Scientist: What is the target, and how does the starting design sit on it?

The target, bacterial NADPH-dependent 7-cyano-7-deazaguanine reductase: MTGKKNKPPARGNQPTLTLLGNQKTVQPETPKPDILETFPNPRPAREYTITFDCLEFTSLCPVTGQPDFATLTILYVPGDVCVESKSLKLYLGAYRNQGSFSETIVNQILDDLVAVLDPVSLGVQGKFSPRGGIGITVEATYPDLDDLADLDLLDDLFDDEEP

The starting design, an 83-residue minibinder: MSDEDDEDESISIKRLRLILLLNIASRDLKKFFKKSGDPEIRRKYARQMRKAVEEVKSARDDEIDEVSEALEEFIEFLRRKLR

Structure prediction before any mutation:
């Protein structure tokens, strides 16, 4: 009588098998903003800064193909959401085989994080190890510092309110 | 570990945080301008914001904390007006 257990054991029916999450999760090979995950900011009315110290960042030199090493620092003041730190680690690790200039990498990280987070403010600094006697530090901020001094941008806000 | 190495990295990060404070000030100033209709007041505080940007750009390492405190006071002033 016992047929098979009506329990479908063979279904491996741990579809919630978080283990299969690993099988469905491929280590990212290229950095894309959809790798980044977010969660709600627990204190959206509070101005606070989140800092990520990323001490082991690596990519490839676009000219020679040799590894580049850097310390990245990411600081931001969150808006409605915060970045989930494991997803950030996967996103940054996806640069490991990118042959890109330091300036491109820092600006790409800024742009992707801004697009995902819509933060009040964000800054990215990359301090790249020297090559041929030249070390490069690249910093990029959102919003741009020069835009903050632009009175025409402030006047545009007034015009939006006039009609 | 050399204290000099730690301080150089910390100073560079302090400058980045100072820029983040400018961005907060700019956001709050824009909200204040939407609330205030007086053009003279708007120009006064736009000029103050421009000066704050220049102070951040020219701040020496030993001035960073003072510039930061001044920005925080300006932000608190704007927030009081927004409440």
């Amino acid at each position: 009588m016992t047929g098979k257990k009506n329990k479908p054991p063979a279904r491996g029916n741990q579809p919630t098998l978080t283990l299969l999450g690993n099988q469905k999760t491929v280590q990212p090979e290229t950095p894309k903003p959809d790798i980044l995950e977010t969660f709600p900011n627990p204190r959206p009315a509070r101005e606070y800064t989140i800092t990520f110290d990323c001490l082991e960042f690596t990519s490839l030199c676009p000219v020679t193909g040799q590894p580049d090493f850097a310390t990245l620092t990411i600081l931001y003041v969150p808006g409605d959401v915060c970045v989930e730190s494991k997803s950030l680690k996967l996103y940054l690790g996806a640069y490991r085989n990118q042959g890109s200039f330091s300036e491109t990498i820092v600006n790409q990280i800024l742009d992707d994080l801004v697009a995902v987070l819509d933060p009040v403010s964000l800054g990215v600094q990359g301090k790249f190890s020297p090559r041929g006697g030249i070390g490069i530090t690249v910093e990029a901020t959102y919003p741009d510092l020069d835009d903050l001094a632009d009175l025409d941008l402030l006047d545009d806000l007034f015009d939006d309110e006039e009609p | 570990m050399s204290d000099e190495d730690d301080e150089d990295e910390s100073i560079s990060i302090k400058r980045l945080r100072l820029i983040l404070l400018l961005n907060i000030a700019s956001r709050d100033l824009k909200k204040f301008f939407k609330k205030s209709g007086d053009p003279e007041i708007r120009r006064k505080y736009a000029r103050q914001m421009r000066k704050a940007v220049e102070e951040v750009k020219s701040a020496r390492d030993d001035e960073i904390d003072e510039v930061s405190e001044a920005l925080e006071e300006f932000i608190e002033f704007l927030r009081r007006k927004l409440r």

Colleague: Every structure and outcome here is predicted, with no affinity measured. The binder's first helix lies across the target's strands, over Leu75, Val77 and Ser121, and reaches target Glu47 in a loop. Its second helix meets the target's stretch from Leu145 to Phe158, and its third also contacts Glu47.

Scientist: The first candidate is L16Y/L20I/R79L. Binder Leu16 touches target Leu75, Leu20 rests on Leu75, Tyr76, Val77 and Ser121, and Arg79 forms a salt bridge with Glu47. Is the interaction likely to be reinforced?

Colleague: No, likely undermined severely. No reliable pose emerges. Altered packing on the strands or the missing positive charge could be responsible, so we keep the starting design.

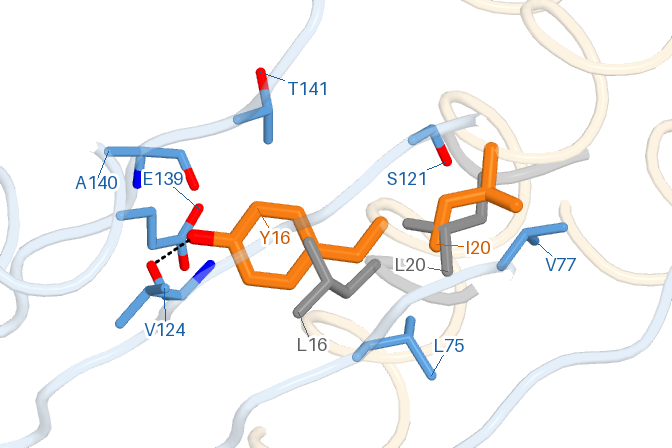
L16Y and L20I near target Leu75, Val77 and Ser121, with old side chains gray, new ones orange and target residues blue. Each close-up shows one of several predicted models, with close polar atoms joined by dashes; the text goes by what most predictions agree on, which may be fewer bonds.

Scientist: Binder Arg27 pairs with target Glu47 and leans on Val120. Does R27K represent an improvement?

Colleague: No, a predicted regression, with the binder's placement uncertain. Lysine retains the charge, so arginine's reach and broad hydrogen-bonding tip probably matter.

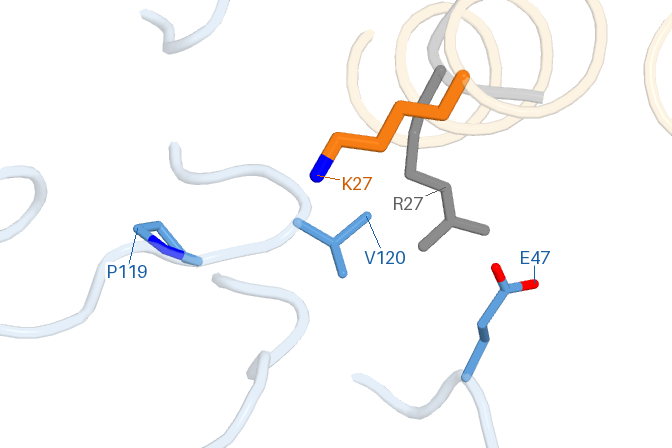
R27K beside target Glu47, Pro119 and Val120.

Scientist: In I24V/K30F/R42F, binder Ile24 starts against target Glu47 and Val77, Lys30 has no stable partner, and Arg42 touches Phe158. Should this keep, gain or lose binding?

Colleague: Likely to keep it. Val24 retains isoleucine's partners, Phe30 meets target Leu151, and Phe42 meets Leu154. Elsewhere, binder Asn23 gains a hydrogen bond to target Pro143's backbone, while Ser12 loses one to Glu139. Gains and losses may cancel, and the mutations are not carried forward.

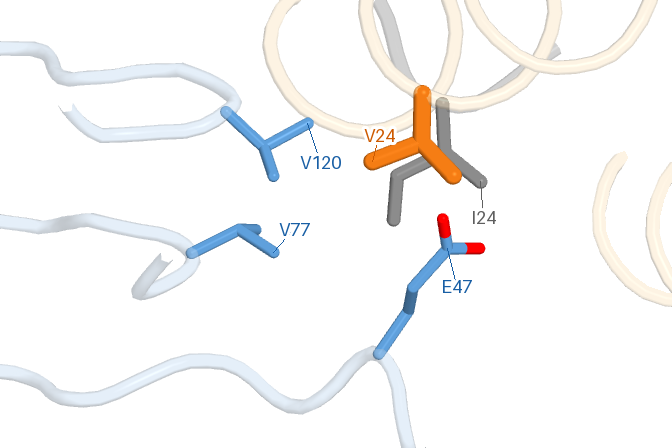
I24V near target Glu47, Val77 and Val120.

Scientist: I24F/K30R/R42Y changes those same binder residues. Is it likely to reinforce the interaction?

Colleague: No, likely to undermine it, and the pose is unresolved. Phenylalanine may be too bulky where valine fits, though the other mutations could contribute.

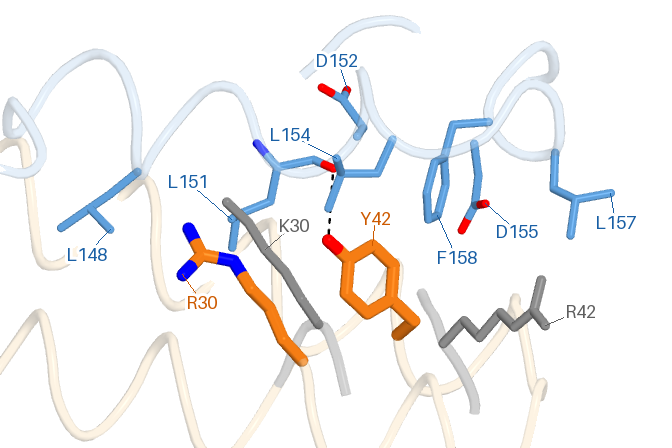
R42Y and K30R near target Leu151, Leu154 and Phe158.

Scientist: Binder Ser12 hydrogen-bonds to target Gln125 and Glu139, Ile13 touches Thr73, and Arg17 hydrogen-bonds to Thr51 while resting on Leu75. Is S12V/I13E/R17K an improvement?

Colleague: No, a predicted regression. Val12 touches serine's partners but has no hydroxyl to bond with them. Glu13 sits near the like charge of target Asp53, and Lys17 retains only Leu75. Binder Asn23's hydrogen bonds and Arg27's salt bridge also disappear, suggesting the disturbance spreads along the helix.

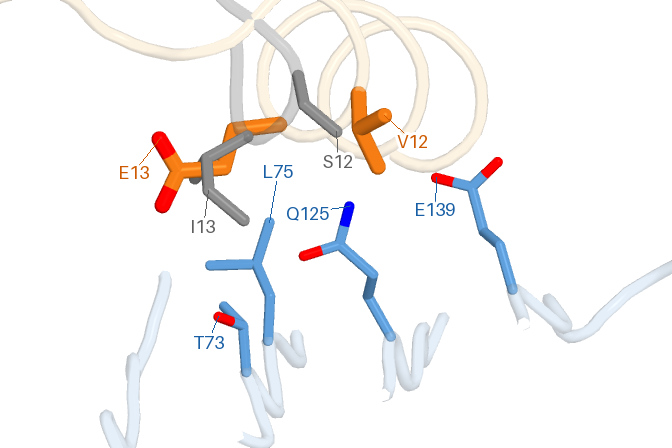
S12V and I13E near target Thr73, Gln125 and Glu139.

Scientist: L16F/L20E/R42H replaces both binder leucines on target Leu75, plus the arginine on Phe158. What is expected of binding?

Colleague: It is likely to fall, and there is no dependable pose to inspect. Putting glutamate against a largely nonpolar patch is plausibly costly, but that mutation is not isolated.

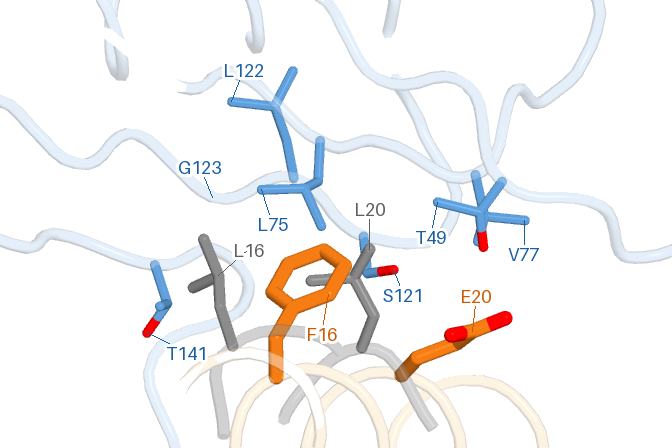
L20E and L16F near target Leu75, Val77 and Ser121.

Scientist: L16I changes only binder Leu16, on target Leu75. Is the interaction likely to be reinforced?

Colleague: Yes, likely reinforced. Ile16 lies against target Glu139 and Thr141 instead, and binder Met49 picks up Leu151. Isoleucine branches closer to the backbone, which may suit the neighboring strand. This becomes the best design so far.

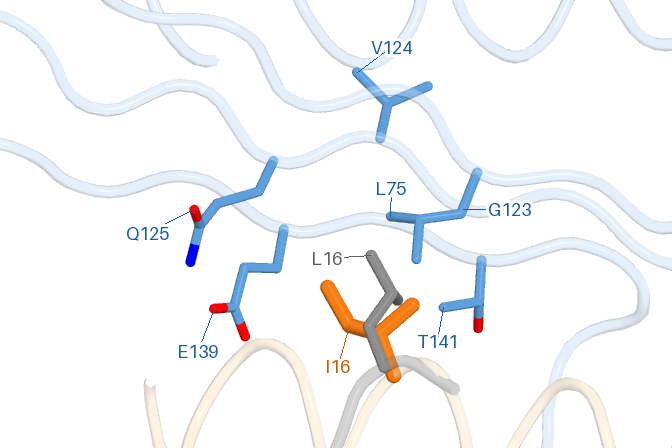
L16I among target Leu75, Glu139 and Thr141.

Scientist: In that design, binder Ile13 touches target Thr73, Leu75 and Gln125. Does I13M improve binding?

Colleague: No, the prediction is a large regression. Met13 holds only Thr73, and binder Met49 leaves target Leu151. A compact, branched side chain seems to cover this spot better than a long, flexible one.

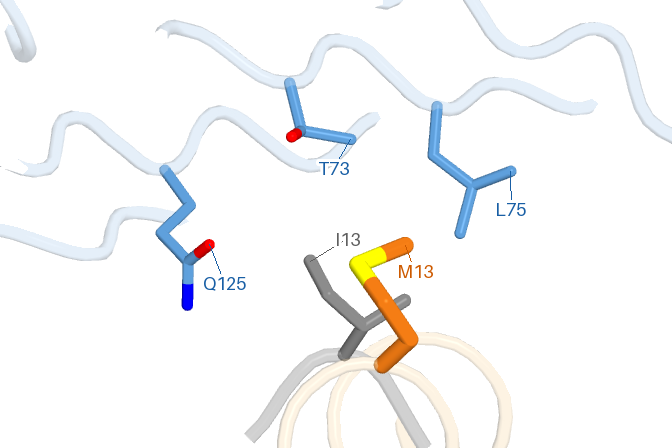
I13M near target Thr73, Leu75 and Gln125.

Scientist: Binder Ser2, in a loop, makes no lasting target contact. Should S2P keep, gain or lose binding?

Colleague: Likely to keep it. Proline also stays clear of the target, presumably explaining the indifference. Serine remains.

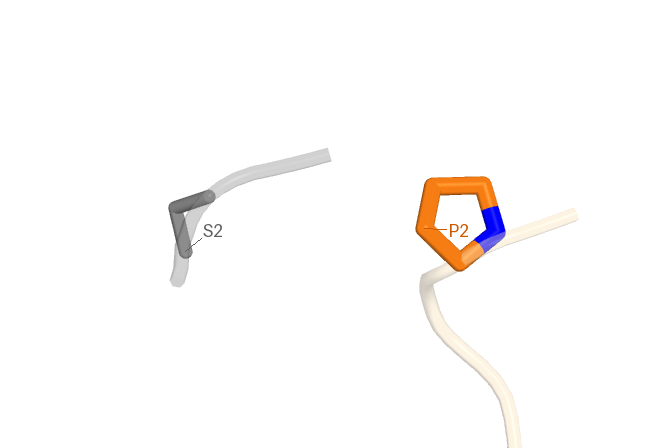
S2P, with the old binder laid onto the new pose and no target residue close enough to draw.

Scientist: Binder Asp28 sits near target Glu47, another negative charge, and binder Val53 touches Leu148. Is D28V/V53I likely to reinforce the interaction?

Colleague: Yes, likely so. Val28 only grazes Glu47, and Ile53 meets target Ala149. Binder Lys31 gains a salt bridge to Glu47, and Arg27 a hydrogen bond to target Pro44's backbone. Relieving repulsion may let those basic residues settle, though the mutations' contributions cannot be separated. Both join L16I in the best design so far.

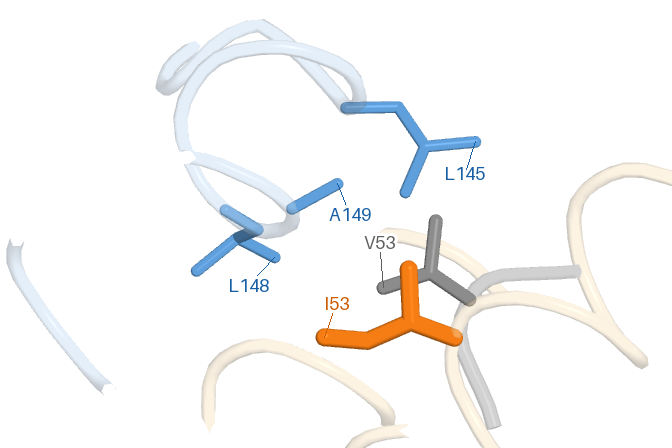
V53I near target Leu145, Leu148 and Ala149.

Scientist: Binder Arg79 still pairs with target Glu47. Is R79Y an improvement?

Colleague: No, a predicted regression. Tyrosine touches Glu47 but cannot form a salt bridge, and binder Arg27 loses its bond to Pro44. A new contact between binder Arg50 and target Phe158 apparently does not compensate.

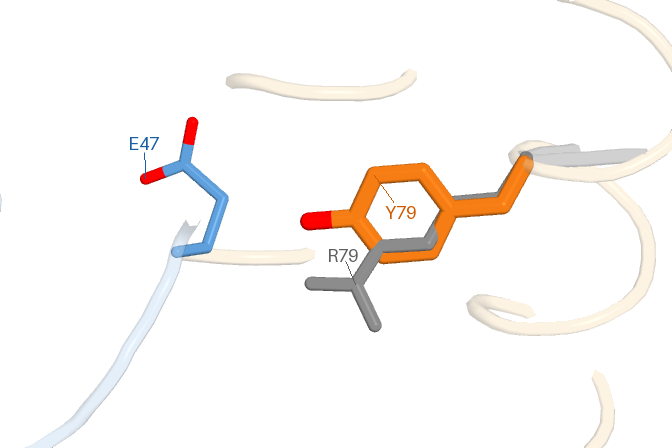
R79Y beside target Glu47.

Scientist: For R17W/L20W/R50V, binder Arg17 currently touches target Leu75, Leu20 covers the patch around Val77, and Arg50 has no regular partner. Which way should binding go?

Colleague: It is predicted to drop sharply, with no convincing pose. The tryptophans may be too large to fit between helix and strands, though that is only an inference.

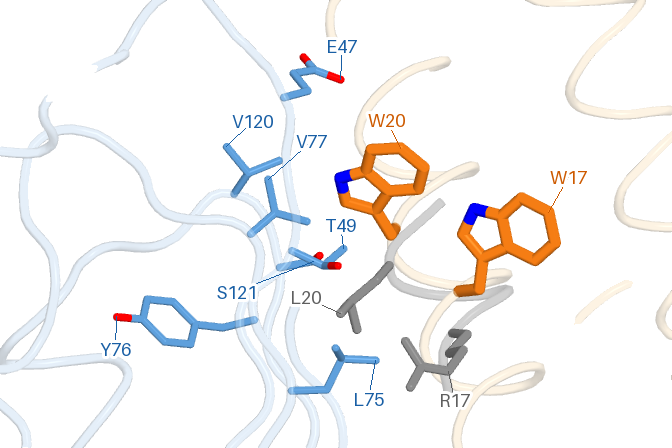
L20W and R17W near target Leu75, Val77 and Ser121.

Scientist: Binder Ala46 touches target Phe158, Ile53 touches Ala149, and Arg79 bridges to Glu47. Is A46I/I53M/R79E likely to reinforce the interaction?

Colleague: No, likely to undermine it greatly. Ile46 stays on Phe158 and Met53 shifts to Leu148, but Glu79 hardly reaches Glu47, and binder Arg27 again loses Pro44. Charge reversal is the natural suspect, given the tyrosine result.

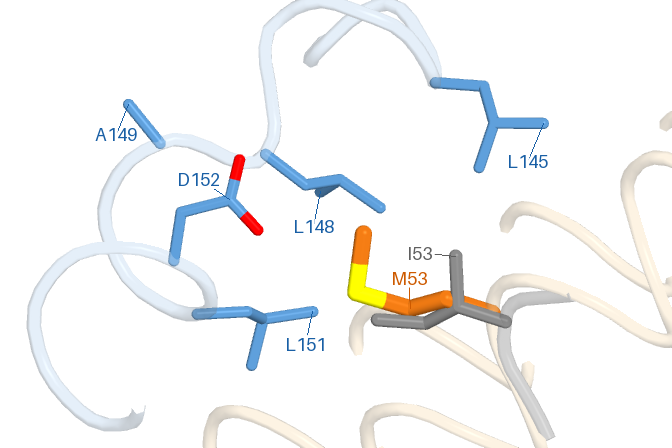
I53M near target Leu145, Leu148 and Ala149.

Scientist: Consider L20F/N23D/V28A. Binder Leu20 occupies its strand patch, Asn23 hydrogen-bonds to target Ser121 and touches Pro143 and Leu148, and Val28 brushes Glu47. Is that an improvement?

Colleague: No, a large predicted regression. Phe20 extends to target Leu122 and Gly123, but Asp23 retains only Pro143 and Ala28 loses contact. Binder Ile16 slips from Glu139 toward Leu75, Ile24 leaves Val77, and Arg27 leaves Pro44. The ring may displace the helix, or the new charge may be unwelcome.

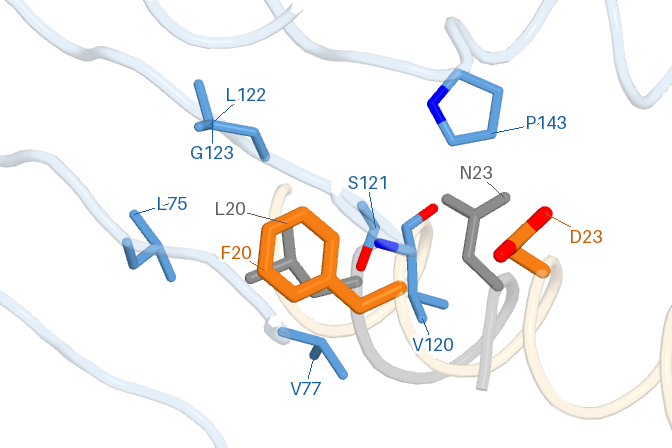
L20F and N23D near target Leu75, Ser121 and Pro143.

Scientist: L20H/S26V/V28K also changes binder Leu20 and Val28, along with Ser26, which skims target Leu148. Should it keep, gain or lose binding?

Colleague: Likely to lose a great deal. His20 hydrogen-bonds to target Ser121 and Leu75's backbone, Lys28 pairs with Glu47, and Val26 has no firm contact. Yet binder Ile16 shifts as before, Asn23 loses its bond to Ser121, and Arg27 its bond to Pro44. The new polar contacts seem not to repay the disturbed fit.

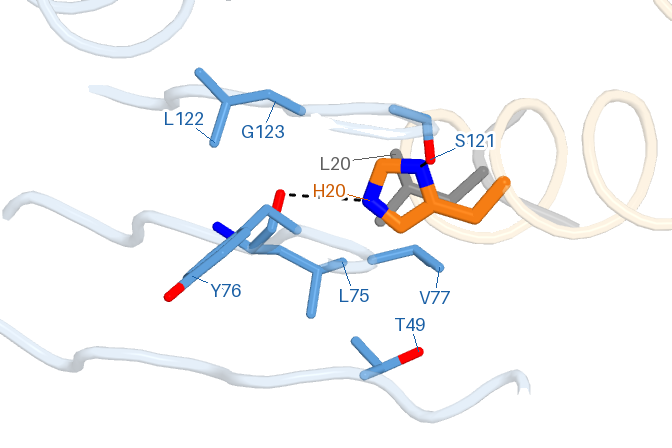
L20H near target Leu75, Val77 and Ser121.

Scientist: In E9D/N23G/M49F, binder Glu9 starts just touching target Lys127, Asn23 bonds to Ser121, and Met49 now has no consistent partner. Is the interaction likely to be reinforced?

Colleague: Yes, likely reinforced, so these mutations are kept. Asp9 makes no stable contact, Gly23 lightly touches target Val120 and Ser121, and Phe49 grazes Leu148. Binder Leu20's backbone now hydrogen-bonds to Ser121, while Arg27 stops packing against Glu47 but keeps its salt bridge. Glycine may let the helix approach more closely, though the contacts don't fully explain the gain.

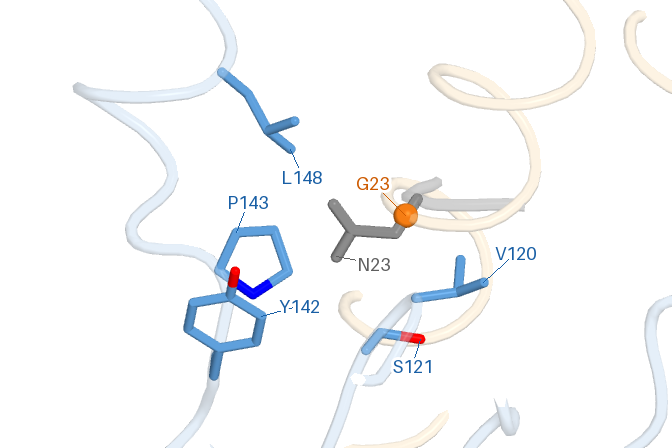
N23G near target Val120, Ser121 and Pro143.

Scientist: Which design comes out best overall?

Colleague: That one, carrying E9D/L16I/N23G/D28V/M49F/V53I. It has a confidently modelled interface and is predicted to bind far better than the start.

Its sequence: MSDEDDEDDSISIKRIRLILLLGIASRVLKKFFKKSGDPEIRRKYARQFRKAIEEVKSARDDEIDEVSEALEEFIEFLRRKLR

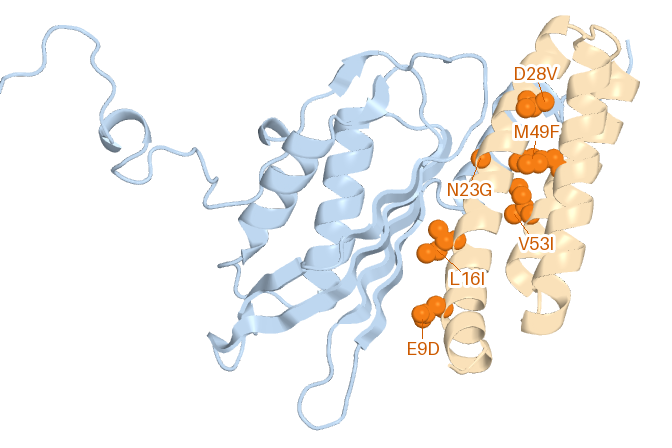
The final complex, with the target pale blue, the binder pale orange and side chains differing from the start as orange spheres.

Scientist: So what does this target want from a binder?

Colleague: The predictions favor medium-sized aliphatic side chains against the strands: binder Ile13 on target Thr73, Leu75 and Gln125, Ile16 on Glu139 and Thr141, and Leu20 and Ile24 around Val77. Binder Ser12 supplies a hydroxyl to Gln125 and Glu139, and glycine is accommodated at 23.

They also favor positive charge around target Glu47, from binder Arg27, Lys31 and Arg79, with a neutral residue at 28. On the target's helix, binder Ile53 covers Leu148 and Ala149, while Lys57 pairs with Asp146.

Avoid methionine at binder position 13, lysine at 27 and losing the charge at 79. Be wary too of aromatic rings at 16 or any replacement of Leu20: every such candidate is predicted to bind worse, though always alongside other mutations.